Antibody Fv variants against sunflower lipid-transfer protein AP10

Target, non-specific lipid-transfer protein AP10 from Helianthus annuus: ITCNDVTGNLTPCLPYLRSGGKPTPACCAGAKKLLGATRTQADRRTACKCAKTAAPQLKVRPDMASSLPGKCGISTSIPINPNVNCNTIP

Starting Fv: VH: QVQLVQSGAEVKKPGSSVKVSCKASGYTFGIHYIHWVRQAPGQGLEWMGIIYPKNSKTYYNQRFKGRVTITADESTSTAYMELSSLRSEDTAVYYCARDEDSLMTILYWGQGTLVTVSS VL: DIVMTQTPLSLSVTPGQPASISCRSSQSLLIDGISNSLHWYLQKPGQSPQLLIYKASNRLSGVPDRFSGSGSGTDFTLKISRVEAEDVGVYYCMQDLLLPVTFGQGTKLEIK

This is the structural model for those sequences.
């Protein structure tokens, strides 16, 4: 998995990540696709690092990022916050 | 109602520092980005940097990195911009501004603070 | 950094006549294939900038309908169908797709 794969799948979420409200179906589809594409620990750690690098430059609101899985009906135990150490993700 | 009220005009000597304040009201201060933008006399708008007050995360325009420090104090709902090693070219009006998240861009601007740098 | 180029840099317009301002970005400002992170601001003399048009074509509530924005990707236009005396000031296009935020050089609108 590459950072282009990560940002490409989550680009439809940018309006939600900046404005809040309800993620679009396209946003949730991208998030689910990314979840399915990160099958190994290495993939998940890579995706985490890509997201942490891109989020500030794209003005992503941390609170919206943390709420995205729940709003899309995605069940995950992985913590989503700006302070996570990507090397600790299982 | 969202309001951003800035500190008053300042006259500074070259080599000194200035710290401009921006007091916010009418919203939850910590969860909205605050920008700083300046405008030299007769010139265009120049973006300086941004802060997310809740976690104090900043991003600076590289043209100012090393001289600009942006901070925020949630207890007083106030953002600050400090510019060091002032030169005459730093004479400008300095604005703070806030995004309106539903529009995905800046809607609210402070009234501006004139900083004059002269010998 | 995304470079924003405005043309013209100055306009002198007879009241009641149209005006058109062009803004070009060095890279695409599309967010989601539909929306563009391109905005237009007016700074009247002695005032802070004020938002007119957001996401290329959406007029802010309270902005007169003689203002319109169009374009997508890298080429954008602000039009004023009938210029009025209150429209005097400097118009800026601005992108905030990627930090640093960048503005066009500004277009000064005057009444002749």
């Amino acid at each position: 998995i590459t950072c282009n794969d990560v940002t490409g799948n989550l680009t439809p979420c940018l309006p939600y990540l900046r404005s809040g409200g309800k993620p679009t179906p396209a946003c949730c589809a991208g998030a689910k696709k990314l979840l399915g594409a990160t099958r190994t620990q290495a993939d998940r750690r890579t995706a985490c690092k890509c997201a942490k690098t891109a989020a500030p430059q794209l003005k992503v609101r941390p609170d919206m990022a943390s709420s995205l899985p729940g709003k899309c009906g995605i069940s995950t135990s992985i913590p989503i916050n700006p302070n996570v150490n990507c090397n600790t993700i299982p | 109602q969202v309001q951003l009220v800035q500190s008053g005009a300042e006259v500074k000597k070259p080599g000194s520092s200035v710290k401009v304040s921006c007091k916010a009201s009418g919203y939850t201060f910590g969860i909205h980005y605050i920008h700083w933008v300046r405008q030299a006399p007769g010139q265009g708008l120049e973006w300086m940097g941004i802060i997310y007050p809740k976690n104090s995360k900043t991003y600076y325009n590289q043209r100012f990195k090393g001289r600009v420090t942006i901070t925020a104090d949630e207890s007083t709902s106030t953002a600050y911009m400090e510019l060091s090693s002032l030169r005459s070219e730093d004479t400008a009006v300095y604005y703070c501004a806030r995004d309106e998240d539903s529009l995905m861009t800046i809607l609210y601007w402070g009234q501006g603070t004139l900083v004059t740098v002269s010998s | 950094d995304i470079v924003m180029t405005q043309t013209p840099l100055s306009l002198s317009v007879t009241p009641g006549q149209p005006a058109s301002i062009s803004c070009r970005s060095s890279q695409s400002l599309l967010i989601d294939g539909i929306s563009n992170s391109l905005h237009w601001y007016l700074q009247k003399p002695g005032q802070s900038p004020q938002l007119l048009i957001y996401k290329a074509s959406n007029r802010l509530s309270g902005v007169p309908d003689r203002f319109s924005g169009s374009g997508s990707g890298t080429d954008f236009t602000l039009k004023i169908s009938r210029v009025e005396a209150e429209d005097v000031g400097v118009y800026y296009c601005m992108q905030d797709l990627l930090l640093p935020v960048t503005f066009g050089q500004g277009t000064k609108l005057e009444i002749k």

The starting Fv covers two stretches of the target: a helical patch at L14, P15, R18 and S19, and the run from Q57 to D63, whose central loop presents K59, V60 and R61. Numbering is sequential along each chain, and binder residues are marked heavy or light. All structures and binding effects here are computed predictions, and none has been measured.

Trial 1 makes heavy I31V/Y59G in the starting design. Heavy I31, in CDR-H1, grazes target R61 and D63, and heavy Y59, in CDR-H2, grazes target Q57. The variant comes out behind in the prediction, with no reliable placement on the target. Both side chains shrink, but such faint contacts do little to explain the loss.

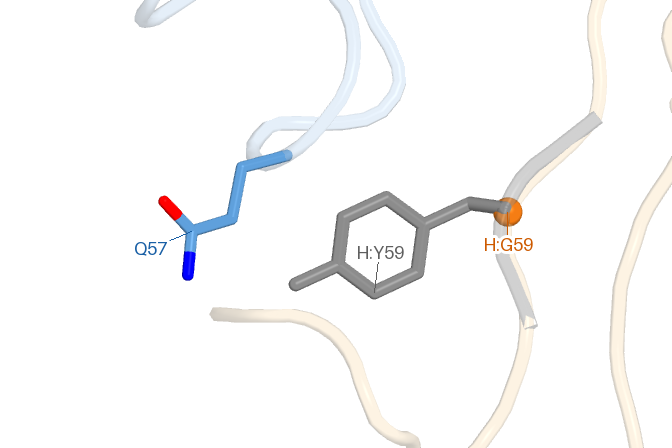
Heavy Y59G overlaid on the earlier pose near target Q57, with the old side chain gray, the new one orange and the target blue. The close-ups each come from a single predicted structure, whose polar contacts are dashed; the discussion ignores those that don't recur across predictions.

Trial 2 is light I31E/S37D, both in CDR-L1. Light I31 rests against target L14 and P15, while light S37 just reaches target R18. By the model, this variant is less likely to bind, and its pose is uncertain. A carboxylate may suit the nonpolar patch poorly, though neither substitution is tested alone.

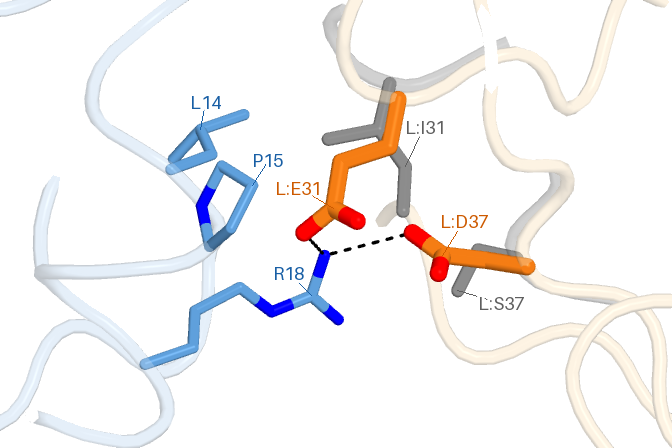
Light I31E/S37D with target L14, P15 and R18.

Trial 3 is heavy Y52F/M104G. Heavy Y52, in CDR-H2, lies against target P62 and hydrogen-bonds to target D63; heavy M104, in CDR-H3, covers target P15 and R18. The pair falls behind in the prediction and has no clear binding mode. Losing the tyrosine hydroxyl, the methionine's packing or both could account for it.

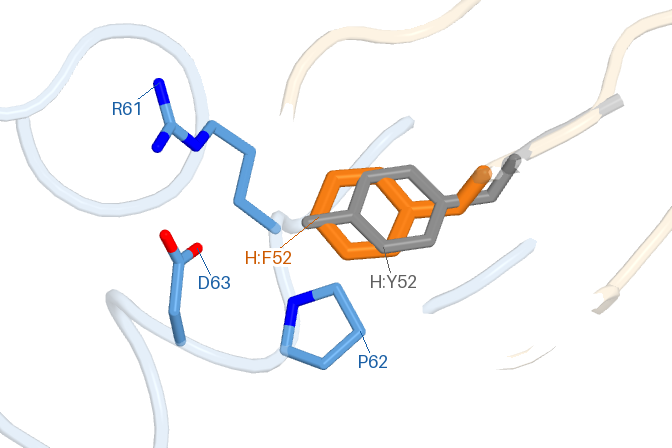
Heavy Y52F with target R61, P62 and D63.

Trial 4 combines heavy Y52D, at that same tyrosine, with light L99D in CDR-L3. Light L99 touches target Q57 and K59, and its backbone hydrogen-bonds to the glutamine. The model rates the variant less likely to bind and cannot place it confidently. Both aspartates offer less packing surface, and heavy D52 may repel target D63.

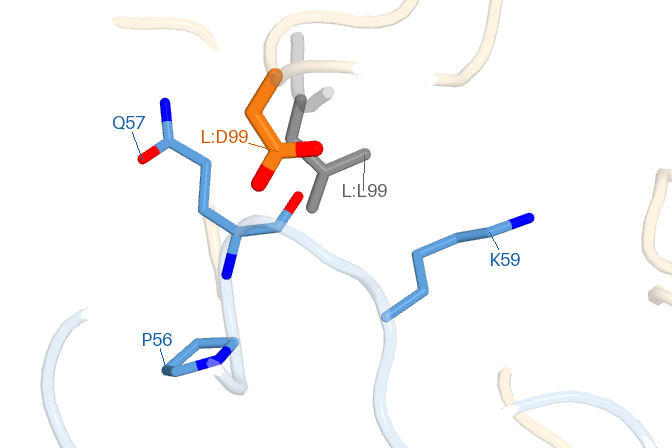
Light L99D overlaid on the earlier pose, with target P56, Q57 and K59.

Trial 5 is heavy Y33E alone. This CDR-H1 tyrosine lies across target K59 and V60 and hydrogen-bonds to the valine's backbone. Glutamate comes out behind in the prediction, without a settled pose. A possible charge pair with target K59 apparently cannot replace the ring and its hydroxyl.

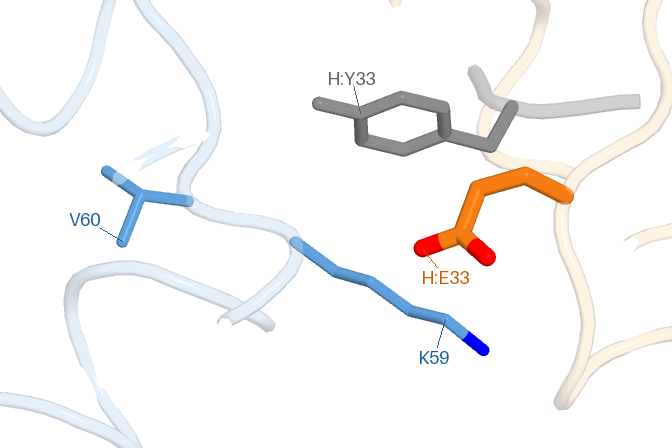
Heavy Y33E with target K59 and V60.

Trial 6 pairs heavy Y59N, beside target Q57, with light L97E in CDR-L3, where the leucine's backbone hydrogen-bonds to target R18. The pair is less likely to bind, by the model, so the starting design remains the incumbent. No dependable pose emerges, and the cause is unclear, since glutamate could make the same backbone bond.

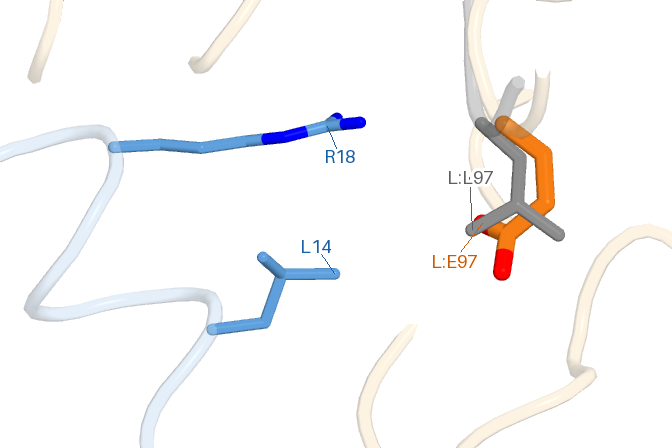
Light L97E overlaid on the earlier pose, with target L14 and R18.

Trial 7 is heavy K57I, at a CDR-H2 lysine with no consistent target contact. It comes out far ahead in the prediction and becomes the incumbent. The isoleucine nestles against target P56 and P82, and heavy N55 now meets target P62, while light L99 loses contact with target K59. The proline rings probably favor a compact hydrophobic neighbor over a flexible, charged one.

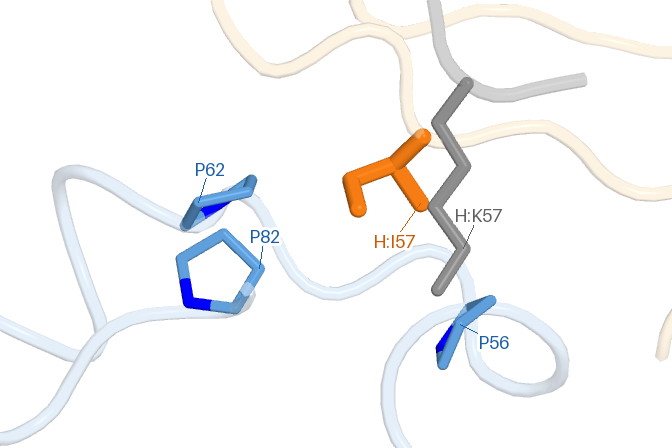
Heavy K57I with target P56, P62 and P82.

Trial 8 combines heavy Y33Q with light D96F. Heavy Y33 now spans target K59, V60 and R61. Light D96, in CDR-L3, forms a salt bridge with target K59 and a backbone hydrogen bond to target R18. By the model, the variant is far less likely to bind. Its pose is unresolved, plausibly because target K59 loses an aromatic neighbor and a countercharge together.

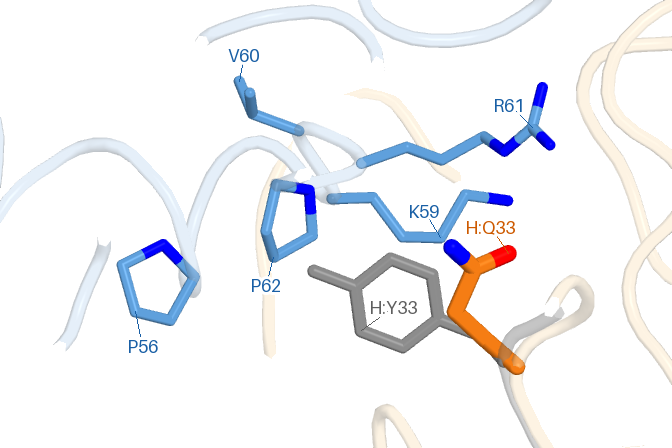
Heavy Y33Q overlaid on the earlier pose, with target K59, V60 and R61.

Trial 9 is heavy N55Y/D101N. Heavy N55, in CDR-H2, touches target P62 and P82. Heavy D101, in CDR-H3, forms a salt bridge with target R61 and a backbone hydrogen bond to target S19. The pair comes out ahead in the prediction, and both substitutions carry forward. Heavy Y55 keeps the proline contacts and adds a hydrogen bond to target D63, whereas heavy N101 only leans on target R61. Heavy M104 gains contact with target S19 and a backbone bond to target K59, and heavy I31 loses a backbone bond to target R61. The gains seem to outweigh the lost salt bridge, but the two substitutions' contributions cannot be separated.

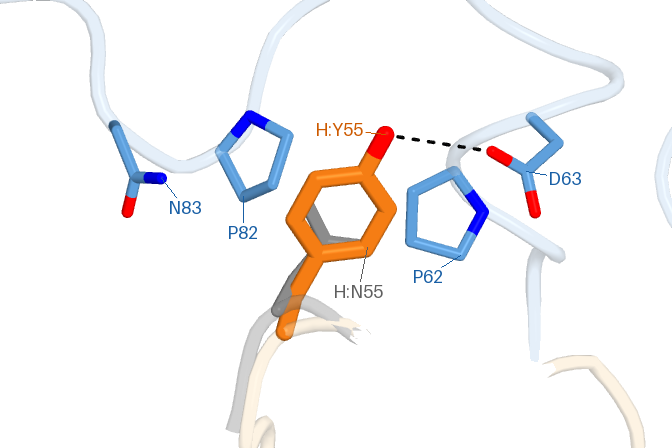
Heavy N55Y with target P62, D63, P82 and N83.

Trial 10 combines heavy N101Y, against target R61, with light S37F, where the serine now hydrogen-bonds to target R18. The variant comes out about level in the prediction, and the incumbent stays. Heavy Y101 still touches target R61, and light F37 meets target L14 and R18. Light D96 gains a salt bridge to target R18, while heavy M104 loses its contact with that arginine and its bond to target K59. These and other shifts may cancel.

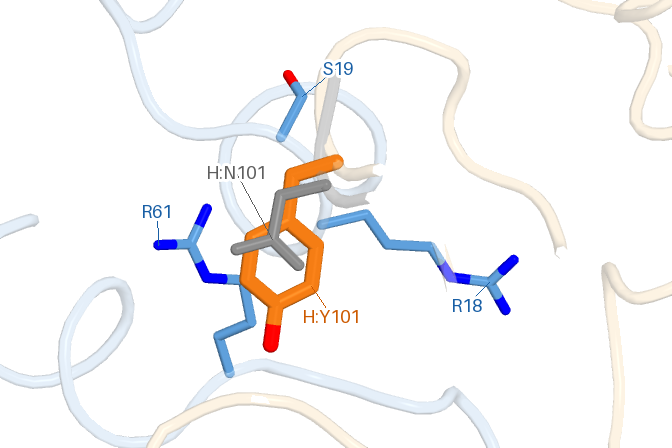
Heavy N101Y with target R18, S19 and R61.

Trial 11 pairs heavy Y59F with light D96L. The tyrosine now touches and hydrogen-bonds to target Q57, and the aspartate pairs with target K59. The variant falls far behind in the prediction. Heavy F59 keeps the packing without the hydrogen bond. Light L96 keeps the backbone bond to target R18 but sets a nonpolar group against target K59, which also loses its bond to heavy M104. The missing salt bridge is a likely cause, although the missing hydroxyl may contribute.

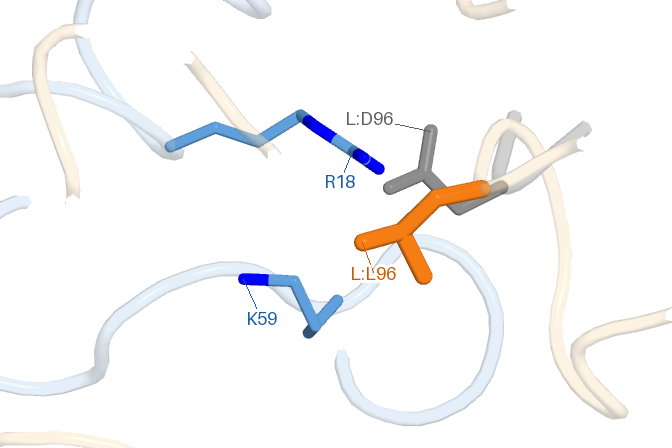
Light D96L with target R18 and K59.

Trial 12 is light S37K/L97Y. Both original residues hydrogen-bond to target R18, the leucine through its backbone. The model finds this variant far less likely to bind and gives no trustworthy pose. Lysine may repel the arginine, or tyrosine may crowd CDR-L3.

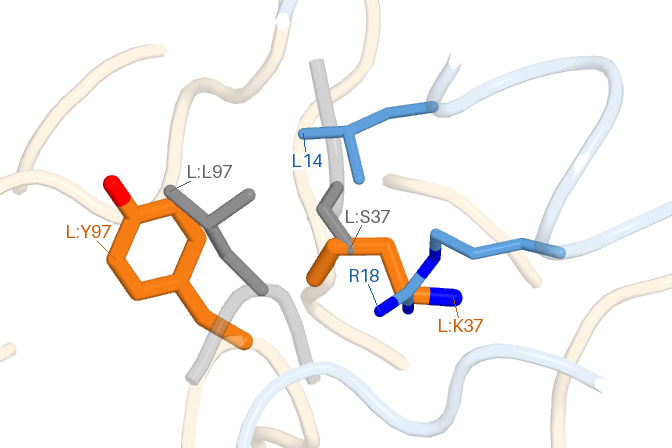
Light S37K/L97Y with target L14 and R18.

Trial 13 is light I31H/S37F. In the incumbent, light I31 touches target L14 and light S37 hydrogen-bonds to target R18. The pair is more likely to bind, by the model, and becomes the incumbent. Light H31 contacts target T11 and L14 and hydrogen-bonds to the threonine's backbone. Light F37 lies against target R18, and light D32 shifts from target P15 to T11. Since light S37F gives no net gain alongside heavy N101Y, the histidine's bond may matter, but no variant isolates it.

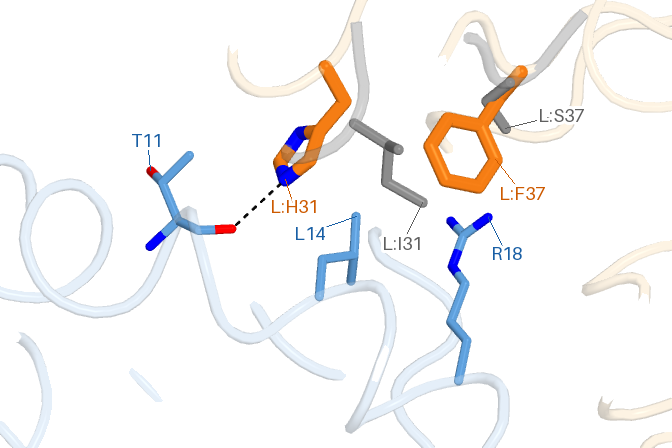
Light I31H/S37F with target T11, L14 and R18.

Trial 14 is heavy Y33D/N101Y. The tyrosine covers the target loop from K59 to R61, and the asparagine touches target R61. The variant comes out far behind in the prediction and cannot be placed reliably. Heavy Y33D is the likelier cause, since heavy N101Y appears tolerated in trial 10 and an acid at heavy 33 is unfavorable alone in trial 5.

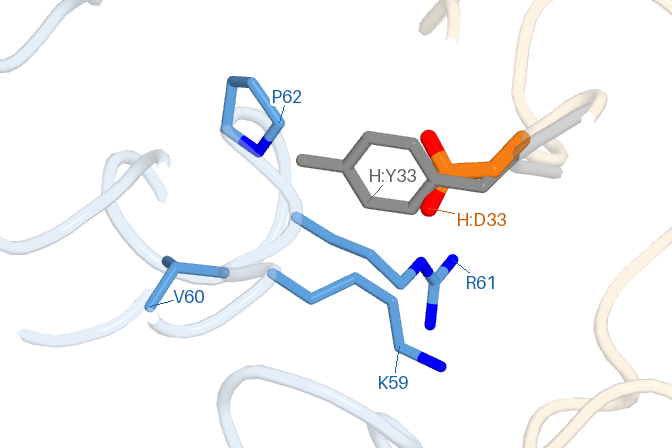
Heavy Y33D overlaid on the earlier pose, with target K59, V60, R61 and P62.

Trial 15 combines heavy N101T, beside target R61, with light D96Y, where the aspartate now forms salt bridges with target R18 and K59. By the model, the variant is far less likely to bind, and its pose is uncertain. Losing the acid between two basic residues is a plausible reason, though threonine may share the cost.

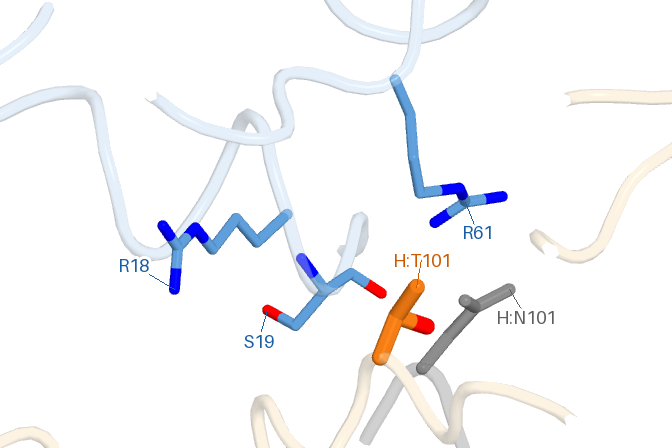
Heavy N101T overlaid on the earlier pose, with target R18, S19 and R61.

The best design is the incumbent from trial 13, carrying heavy N55Y/K57I/D101N and light I31H/S37F. It comes out far ahead of the start in the prediction, with a confidently modelled interface.

Final Fv: VH: QVQLVQSGAEVKKPGSSVKVSCKASGYTFGIHYIHWVRQAPGQGLEWMGIIYPKYSITYYNQRFKGRVTITADESTSTAYMELSSLRSEDTAVYYCARDENSLMTILYWGQGTLVTVSS VL: DIVMTQTPLSLSVTPGQPASISCRSSQSLLHDGISNFLHWYLQKPGQSPQLLIYKASNRLSGVPDRFSGSGSGTDFTLKISRVEAEDVGVYYCMQDLLLPVTFGQGTKLEIK

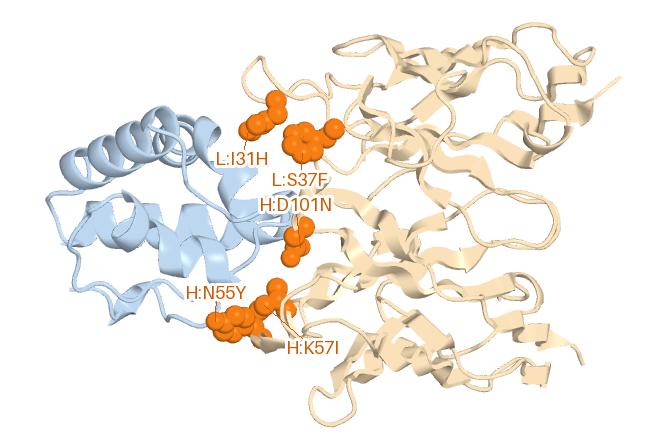
The final complex, with the target pale blue, the binder pale orange and side chains that differ from the start as orange spheres.

The predictions favor a binder that surrounds target K59 with a tyrosine at heavy 33 and acids at heavy 99 and light 96. They favor nonpolar surface against the target's prolines, most clearly isoleucine at heavy 57, the only gain traced to a single substitution. Nearby, heavy Y52 and Y55 each combine packing on target P62 with a hydrogen bond to target D63, which also pairs with heavy K54. Along the helical patch, the preferred design uses heavy M104, light H31 and light F37, though their support comes from paired substitutions. Heavy 101 need not be acidic, despite facing target R61.

The predictions argue against an acid in place of heavy Y33. With less certainty, they also disfavor replacing light D96 with a hydrophobic or aromatic residue, putting acids at the packing positions heavy 52, light 31 and light 99, and placing a positive charge beside target R18.